# Edits to a minibinder against the ribosome-associated L7Ae-like protein

The target was the ribosome-associated L7Ae-like protein from Bacillota, or possibly one domain of it.

Target sequence: MKELLLDHGMRVVGRKQVLRALSKDEAAEVFLARDGDPFIAREIREAAGKAGVPVTDAESMAQLGRACGIEVGASVAASLKISN

Starting binder sequence: SMMEGLSPAEQKGIYLFAQKMLLTRLRQLRAAKKKSSSKKRRKELQKQINLVMRNYHRAQFMIDELEEKMQ

All structures and outcomes below were predicted by computation, and none was measured experimentally.

## N55→A

Following the binder edit N55→A, predicted binding was about as strong as for the starting design, which served as the reference. N55, in the binder's second helix, had only grazed target E3, L4 and L5, whereas alanine packed against target L4. This small nonpolar contact brought no clear benefit, and the edit was not kept.

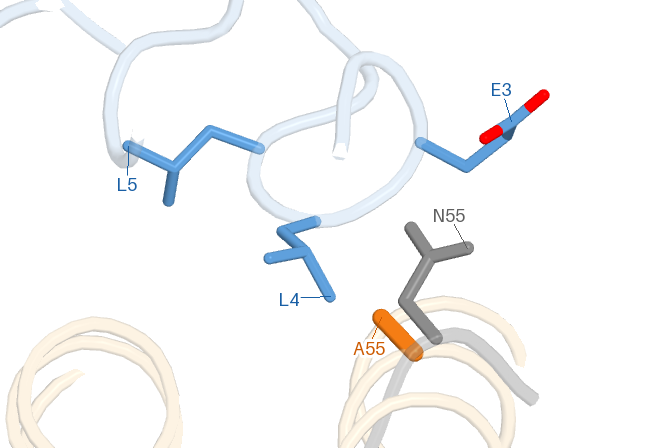
N55→A is shown with the old side chain in gray, the new one in orange, and target E3, L4 and L5 in blue. Here and below, any dashes link polar atoms that lie close in one sampled model; the text follows the consensus of the predictions, so the two can differ.

## R41→K and N55→R

For R41→K with N55→R, the likely result was no change in binding. Both positions lay in the second helix. Lysine preserved the hydrogen bond from position 41 to the backbone of target S83, while R55 formed a hydrogen bond to the backbone of target L5 and a salt bridge with target D7. The cost of shedding water from these polar groups may have offset their pairing. Neither edit was retained.

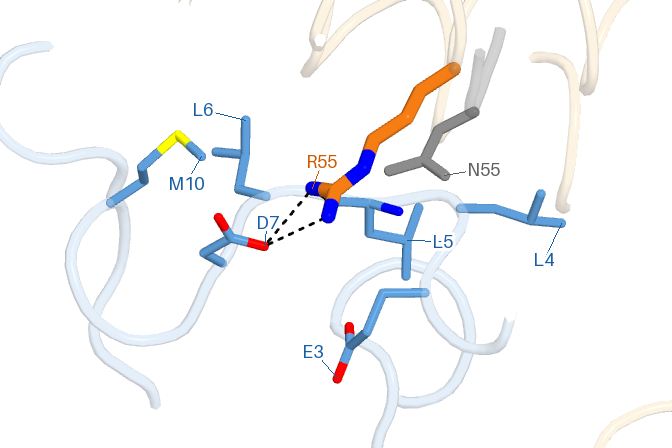
N55→R is shown beside target L4, L5, L6 and D7.

## M3→L

The M3→L variant showed essentially unchanged predicted binding. In the binder's N-terminal loop, methionine and leucine alike only brushed target R66, so the swap left that part of the interface much as it was. Binder M21 picked up a contact with target A67, but the reference stood.

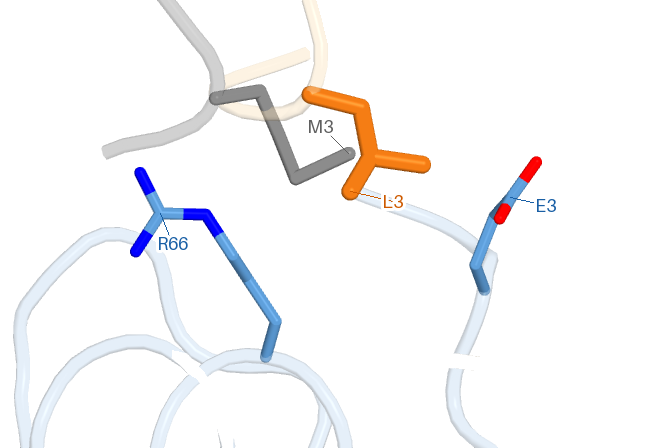
M3→L is shown with target E3 and R66.

## M2→Y

M2→Y was predicted to be neutral for binding. In the N-terminal loop, M2 had rested against target A62, R66, E71 and V72, of which the more rigid tyrosine kept only A62. Elsewhere, binder M21 gained target A67 and binder R25 lost target I82. The loop's original packing therefore seemed to contribute little, and the edit was dropped.

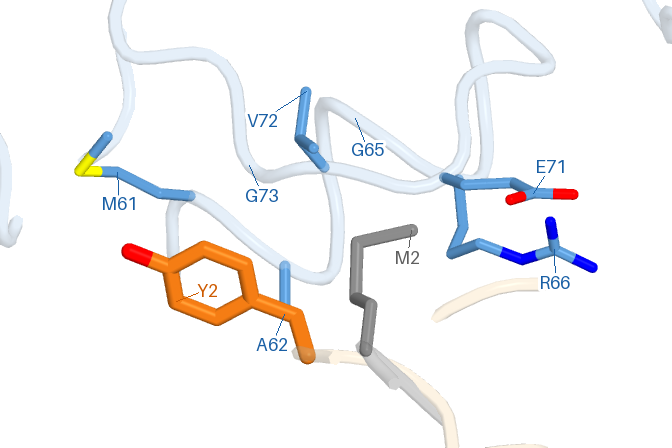
M2→Y is shown near target A62, R66, E71 and V72.

## L45→R

L45→R made no appreciable difference to modelled complex formation. L45, in the second helix, had scarcely reached target I82. The longer arginine packed against it and hydrogen-bonded to the backbone and side chain of target S83, while binder R41 shifted from that serine's backbone to its side chain. The arginines may simply have shared a partner without net gain. The edit was not kept.

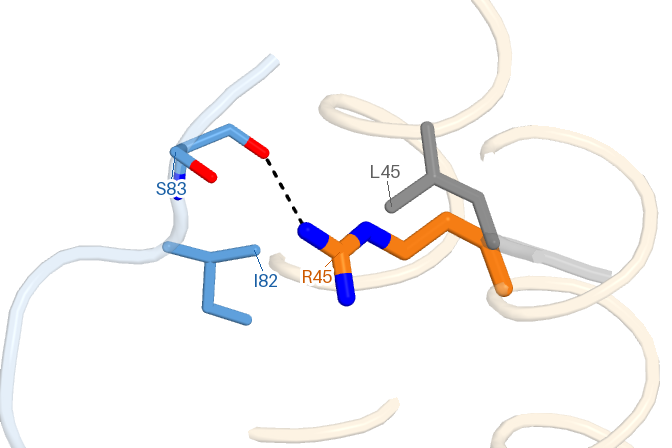
L45→R is shown with target I82 and S83.

## L29→Y and R41→S

Following L29→Y and R41→S, the binder was predicted to bind more weakly. In the reference, L29 in the first helix packed against target I82, and R41 bonded to the backbone of target S83. The variant could not be placed reliably on the target, so its contacts were unknown. Tyrosine may have crowded target I82, or serine may have been too short to replace arginine, but the effects could not be separated. Both edits were discarded.

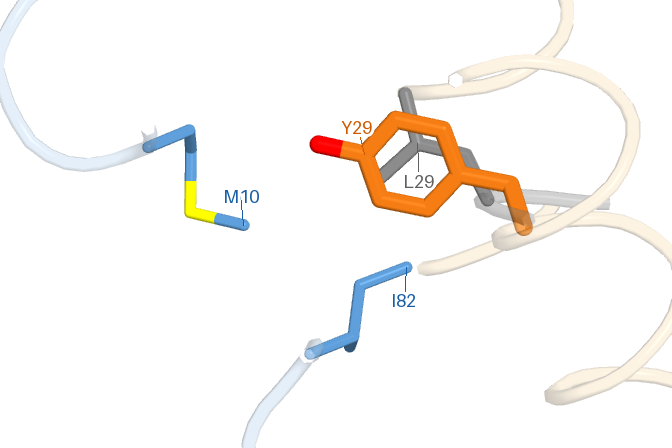
L29→Y is shown with target M10 and I82.

## M3→A and L45→I

For M3→A with L45→I, binding was likely unchanged. The faint contacts of binder M3 with target R66 and binder L45 with target I82 disappeared. Elsewhere, binder I14, K20 and A59 gained contacts with target M1, T56 and L4, respectively, and binder M2 lost target E71. As in the earlier variants, positions 3 and 45 appeared peripheral, and the reference stayed in place.

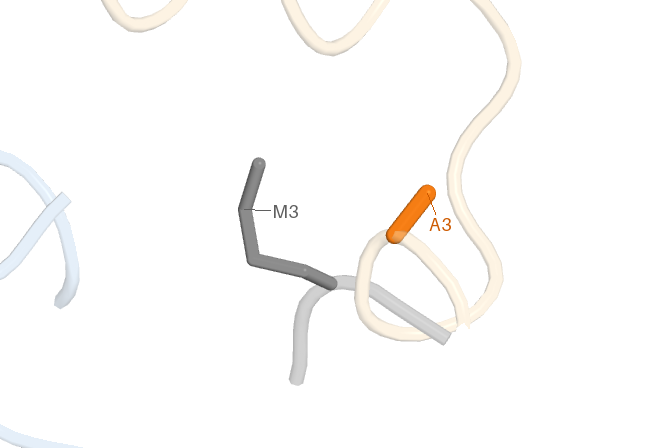
M3→A is shown with the old binder laid onto the new pose and no target residue near enough to draw.

## I14→T

The I14→T variant showed about the same computed binding as the reference. I14, in the first helix, had packed against target Q63 and R66, whereas the smaller, more polar threonine only skimmed these and target A67. Binder M2 traded target E71 for G69, and binder M21 gained target A67. Close packing at position 14 seemed dispensable, but the edit was not adopted.

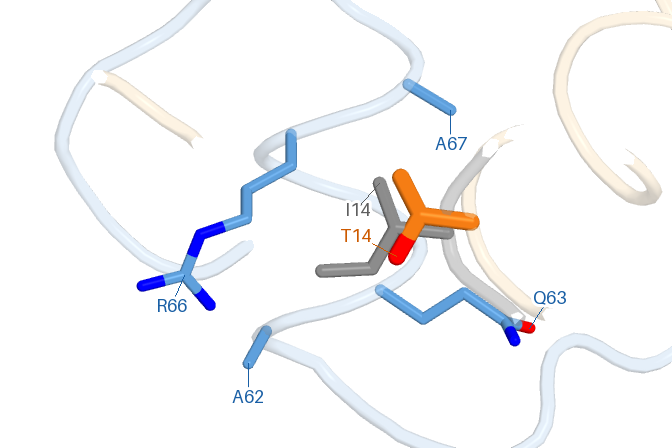
I14→T is shown near target Q63, R66 and A67.

## T24→S

T24→S was a winner for predicted binding, by a large margin. In the first helix, T24 had made only glancing contact with target E29, whereas serine formed a hydrogen bond to it. Serine retained the hydroxyl but lacked threonine's methyl group, which plausibly freed it to turn toward the carboxylate.

Contacts also shifted farther away: binder M2 gained target G69, binder M3 gained target M1, and binder F17 exchanged target A67 for D57. Some of the benefit may thus have come from a reseating of the binder. This variant became the reference.

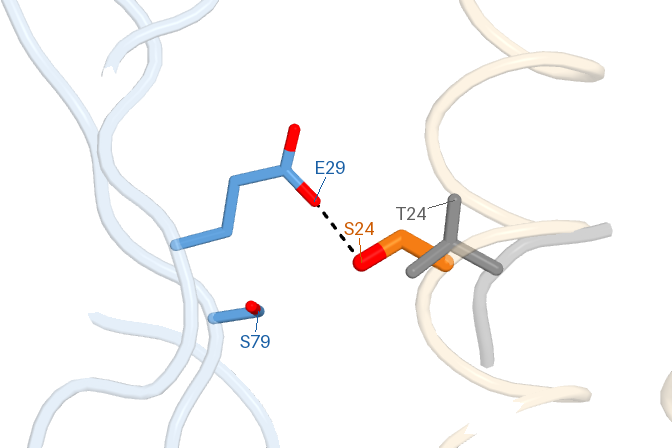
T24→S is shown with target E29 and S79.

## Q28→M

Q28→M had no clear consequence for predicted complex formation. Q28, in the first helix, had lain against target A28 and I82. Methionine kept only the A28 contact, and binder M21 lost target A67. A flexible, unbranched side chain seemed an adequate substitute even without the amide, but the edit was not carried forward.

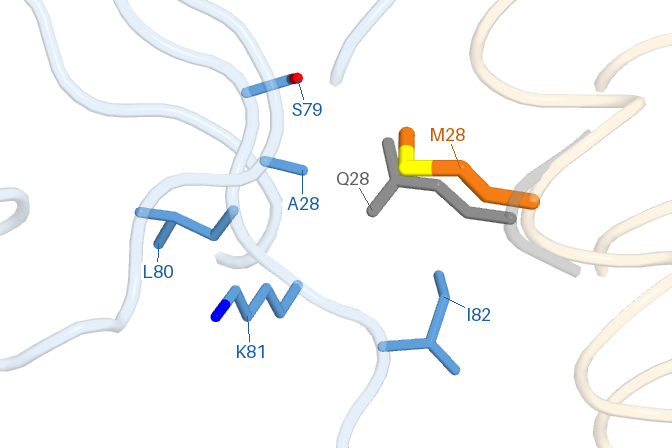
Q28→M is shown near target A28, K81 and I82.

## I14→Y

Following I14→Y, binding was expected to be weaker. I14 had contacted target M1, Q63 and R66, while tyrosine contacted target L4 and R66. Binder M2 lost target G69, I70 and E71, although binder L6, F17 and L22 gained target R66, A67 and L4, respectively. Since the smaller threonine had been tolerated, the ring's bulk was a plausible cause, perhaps by displacing the N-terminal loop. Isoleucine was retained.

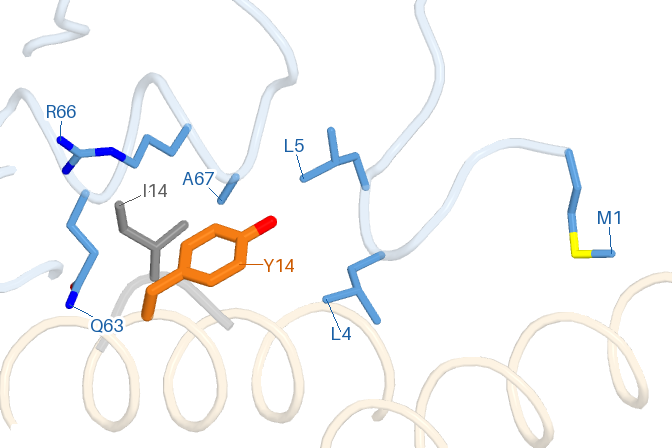
I14→Y is shown among target M1, L4, Q63 and R66.

## M2→L and R25→K

For M2→L with R25→K, the likely result was better binding. Leucine reproduced methionine's packing against target M1, R66, G69, I70 and E71, along with its backbone hydrogen bond to target R66. In the first helix, lysine kept arginine's packing against target L6, M10 and I82 and bonded to the backbone of target L80, as R25 had in the starting design but not in the reference. Binder M21 lost target A67, and binder Q28 lost target A28.

A slimmer side chain may have suited the largely nonpolar surroundings of position 25, but neither edit was tested alone. Both joined T24→S in the new reference.

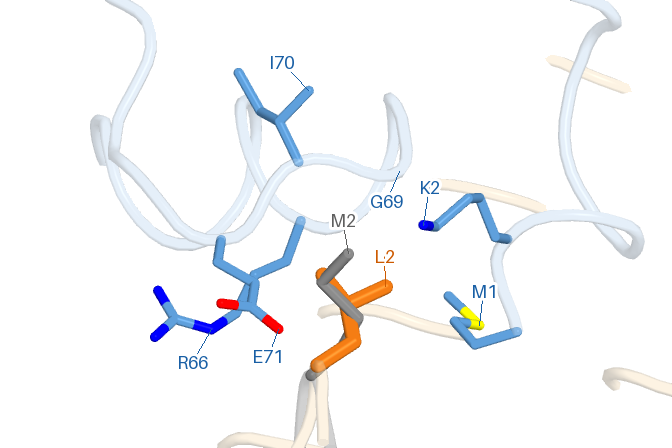
M2→L is shown with target M1, R66, G69, I70 and E71.

## F17→L

The F17→L variant showed reduced predicted binding. From the first helix, F17 had spanned target F31, D57, A58, Q63 and L64. Leucine lost target F31 and D57 and gained A67. Hydrogen bonds from binder G13 to target Q63 and from binder K25 to target L80 also vanished, as did binder R41's packing against target N84.

New contacts of binder M21 with target A67, and of binder S24 with target E29 and S79, did not compensate. The aromatic ring probably filled this broad patch better than leucine could, and it was kept.

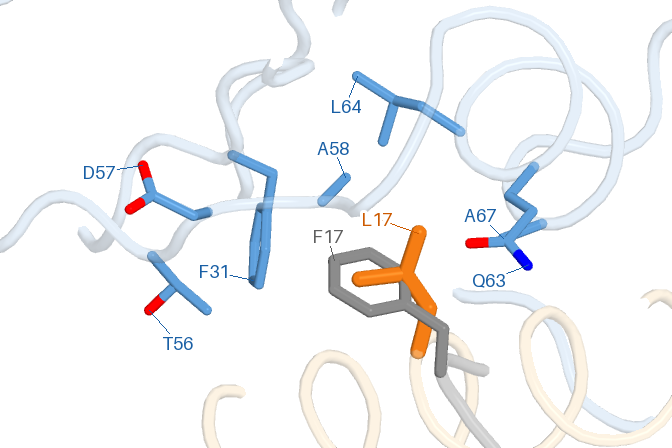
F17→L is shown among target F31, D57, A58, Q63, L64 and A67.

## S1→D

S1→D was neutral for computed binding. The binder's N-terminal serine had hardly touched target E71, and aspartate formed a backbone hydrogen bond with it. A bond at a presumably mobile chain end may have been worth little, especially between like-charged residues. The reference was unchanged.

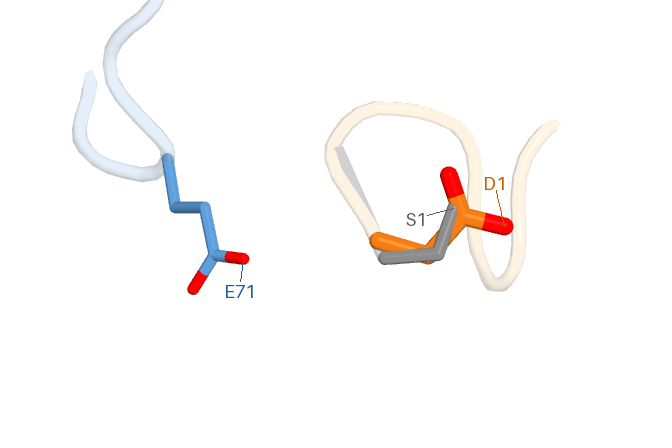
S1→D is shown beside target E71.

## K25→Q

K25→Q produced a gain in predicted complex formation. Lysine had packed against target L6, M10 and I82 and bonded to the backbone of target L80. Glutamine kept the M10 contact and bonded to the backbone of target L6 instead. Binder F17 and A18 gained target A67 and binder M21 gained target L64, while packing of binder L2 against target R66 and binder R58 against target L4 was lost.

A neutral amide could plausibly satisfy the backbone without holding a charge among nonpolar side chains. This variant became the reference.

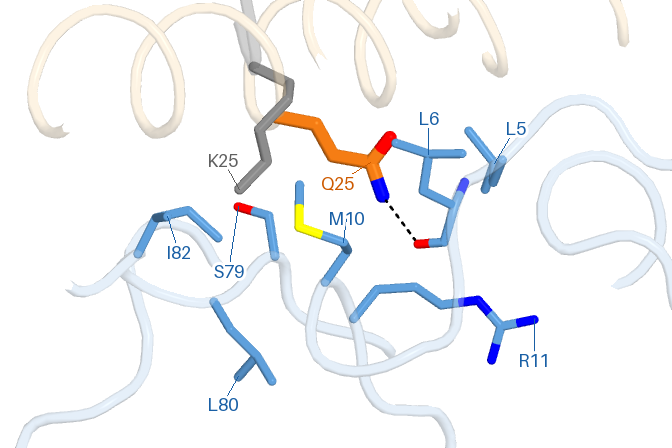
K25→Q is shown with target L6, M10, L80 and I82.

## Q28→L

Following Q28→L, the binder was modelled as binding more weakly. In this reference Q28 contacted target A28, K81 and I82, and leucine lost K81. Binder F17 lost target T56 and binder S36 lost its packing against target N84, while binder L2 regained packing against target R66. Methionine had been tolerated, albeit in an earlier reference, so leucine's branched shape seemed a likelier cause than the missing amide. The edit was rejected.

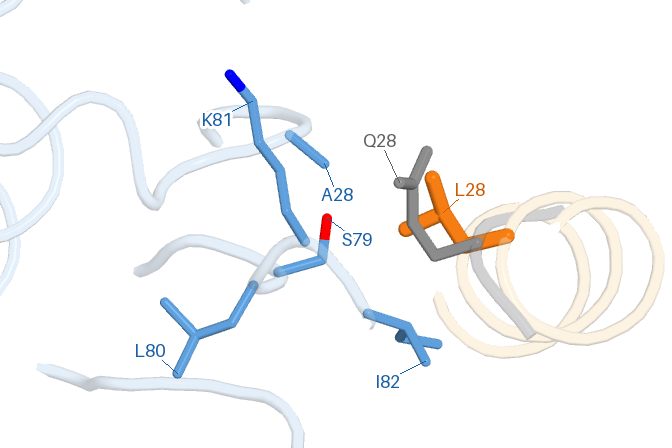
Q28→L is shown near target A28, K81 and I82.

## N55→G

For N55→G, the prediction was essentially no change in binding. In this reference N55 packed against target L4 and bonded to its backbone, whereas glycine made no persistent contact. Together with the alanine and arginine variants, this suggested that position 55 contributed little. The edit was not kept.

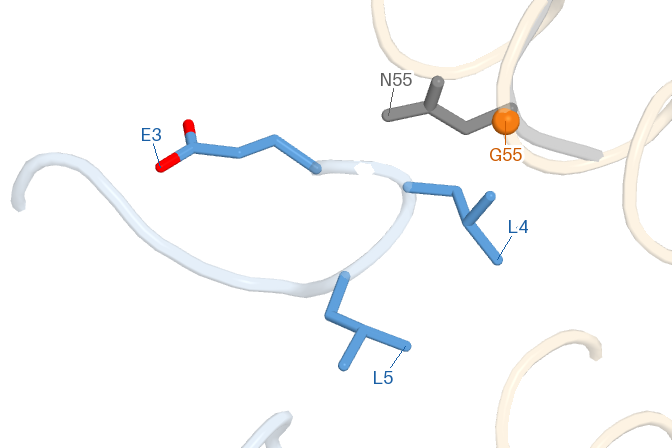
N55→G is shown with target E3, L4 and L5.

## Final design: M2→L, T24→S and R25→Q

The best design carried M2→L, T24→S and R25→Q, the last reached by way of lysine. Its predicted binding was far better than that of the starting design, and its interface was modelled with confidence.

Final binder sequence: SLMEGLSPAEQKGIYLFAQKMLLSQLRQLRAAKKKSSSKKRRKELQKQINLVMRNYHRAQFMIDELEEKMQ

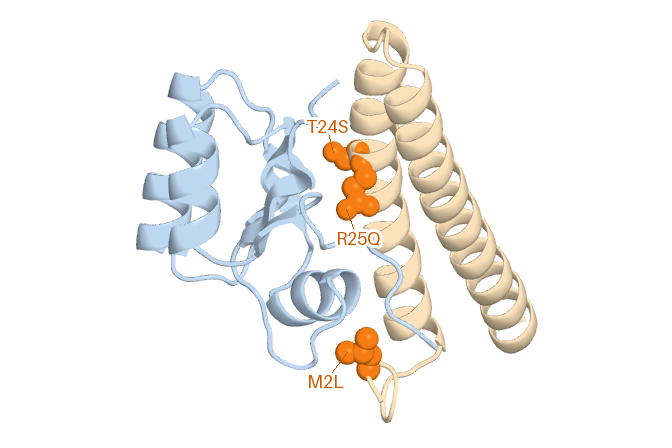
The final complex is shown with the target in pale blue, the binder in pale orange, and side chains that differ from the start as orange spheres.

The predictions favored an interface carried by the binder's first helix. They preferred an aromatic ring at position 17, set beside binder M21 against target F31 and L64, and a small hydroxyl side chain at position 24, which in the final model bonded to target E29 and S79. At position 25 they favored a neutral amide able to reach the backbone of target L6, and at position 28 a flexible, unbranched side chain.

The predictions argued against tyrosine at binder position 14, leucine at 17 or 28, and the combination of L29→Y with R41→S, which replaced residues that held target I82 and S83. Binder positions 1, 3, 45 and 55 tolerated the edits tried, and leucine at position 2 had no isolated benefit. Added polar contacts at the margins left predicted binding about the same, whereas the gains traceable to single edits came from well-fitted, uncharged hydrogen-bonding side chains at positions 24 and 25.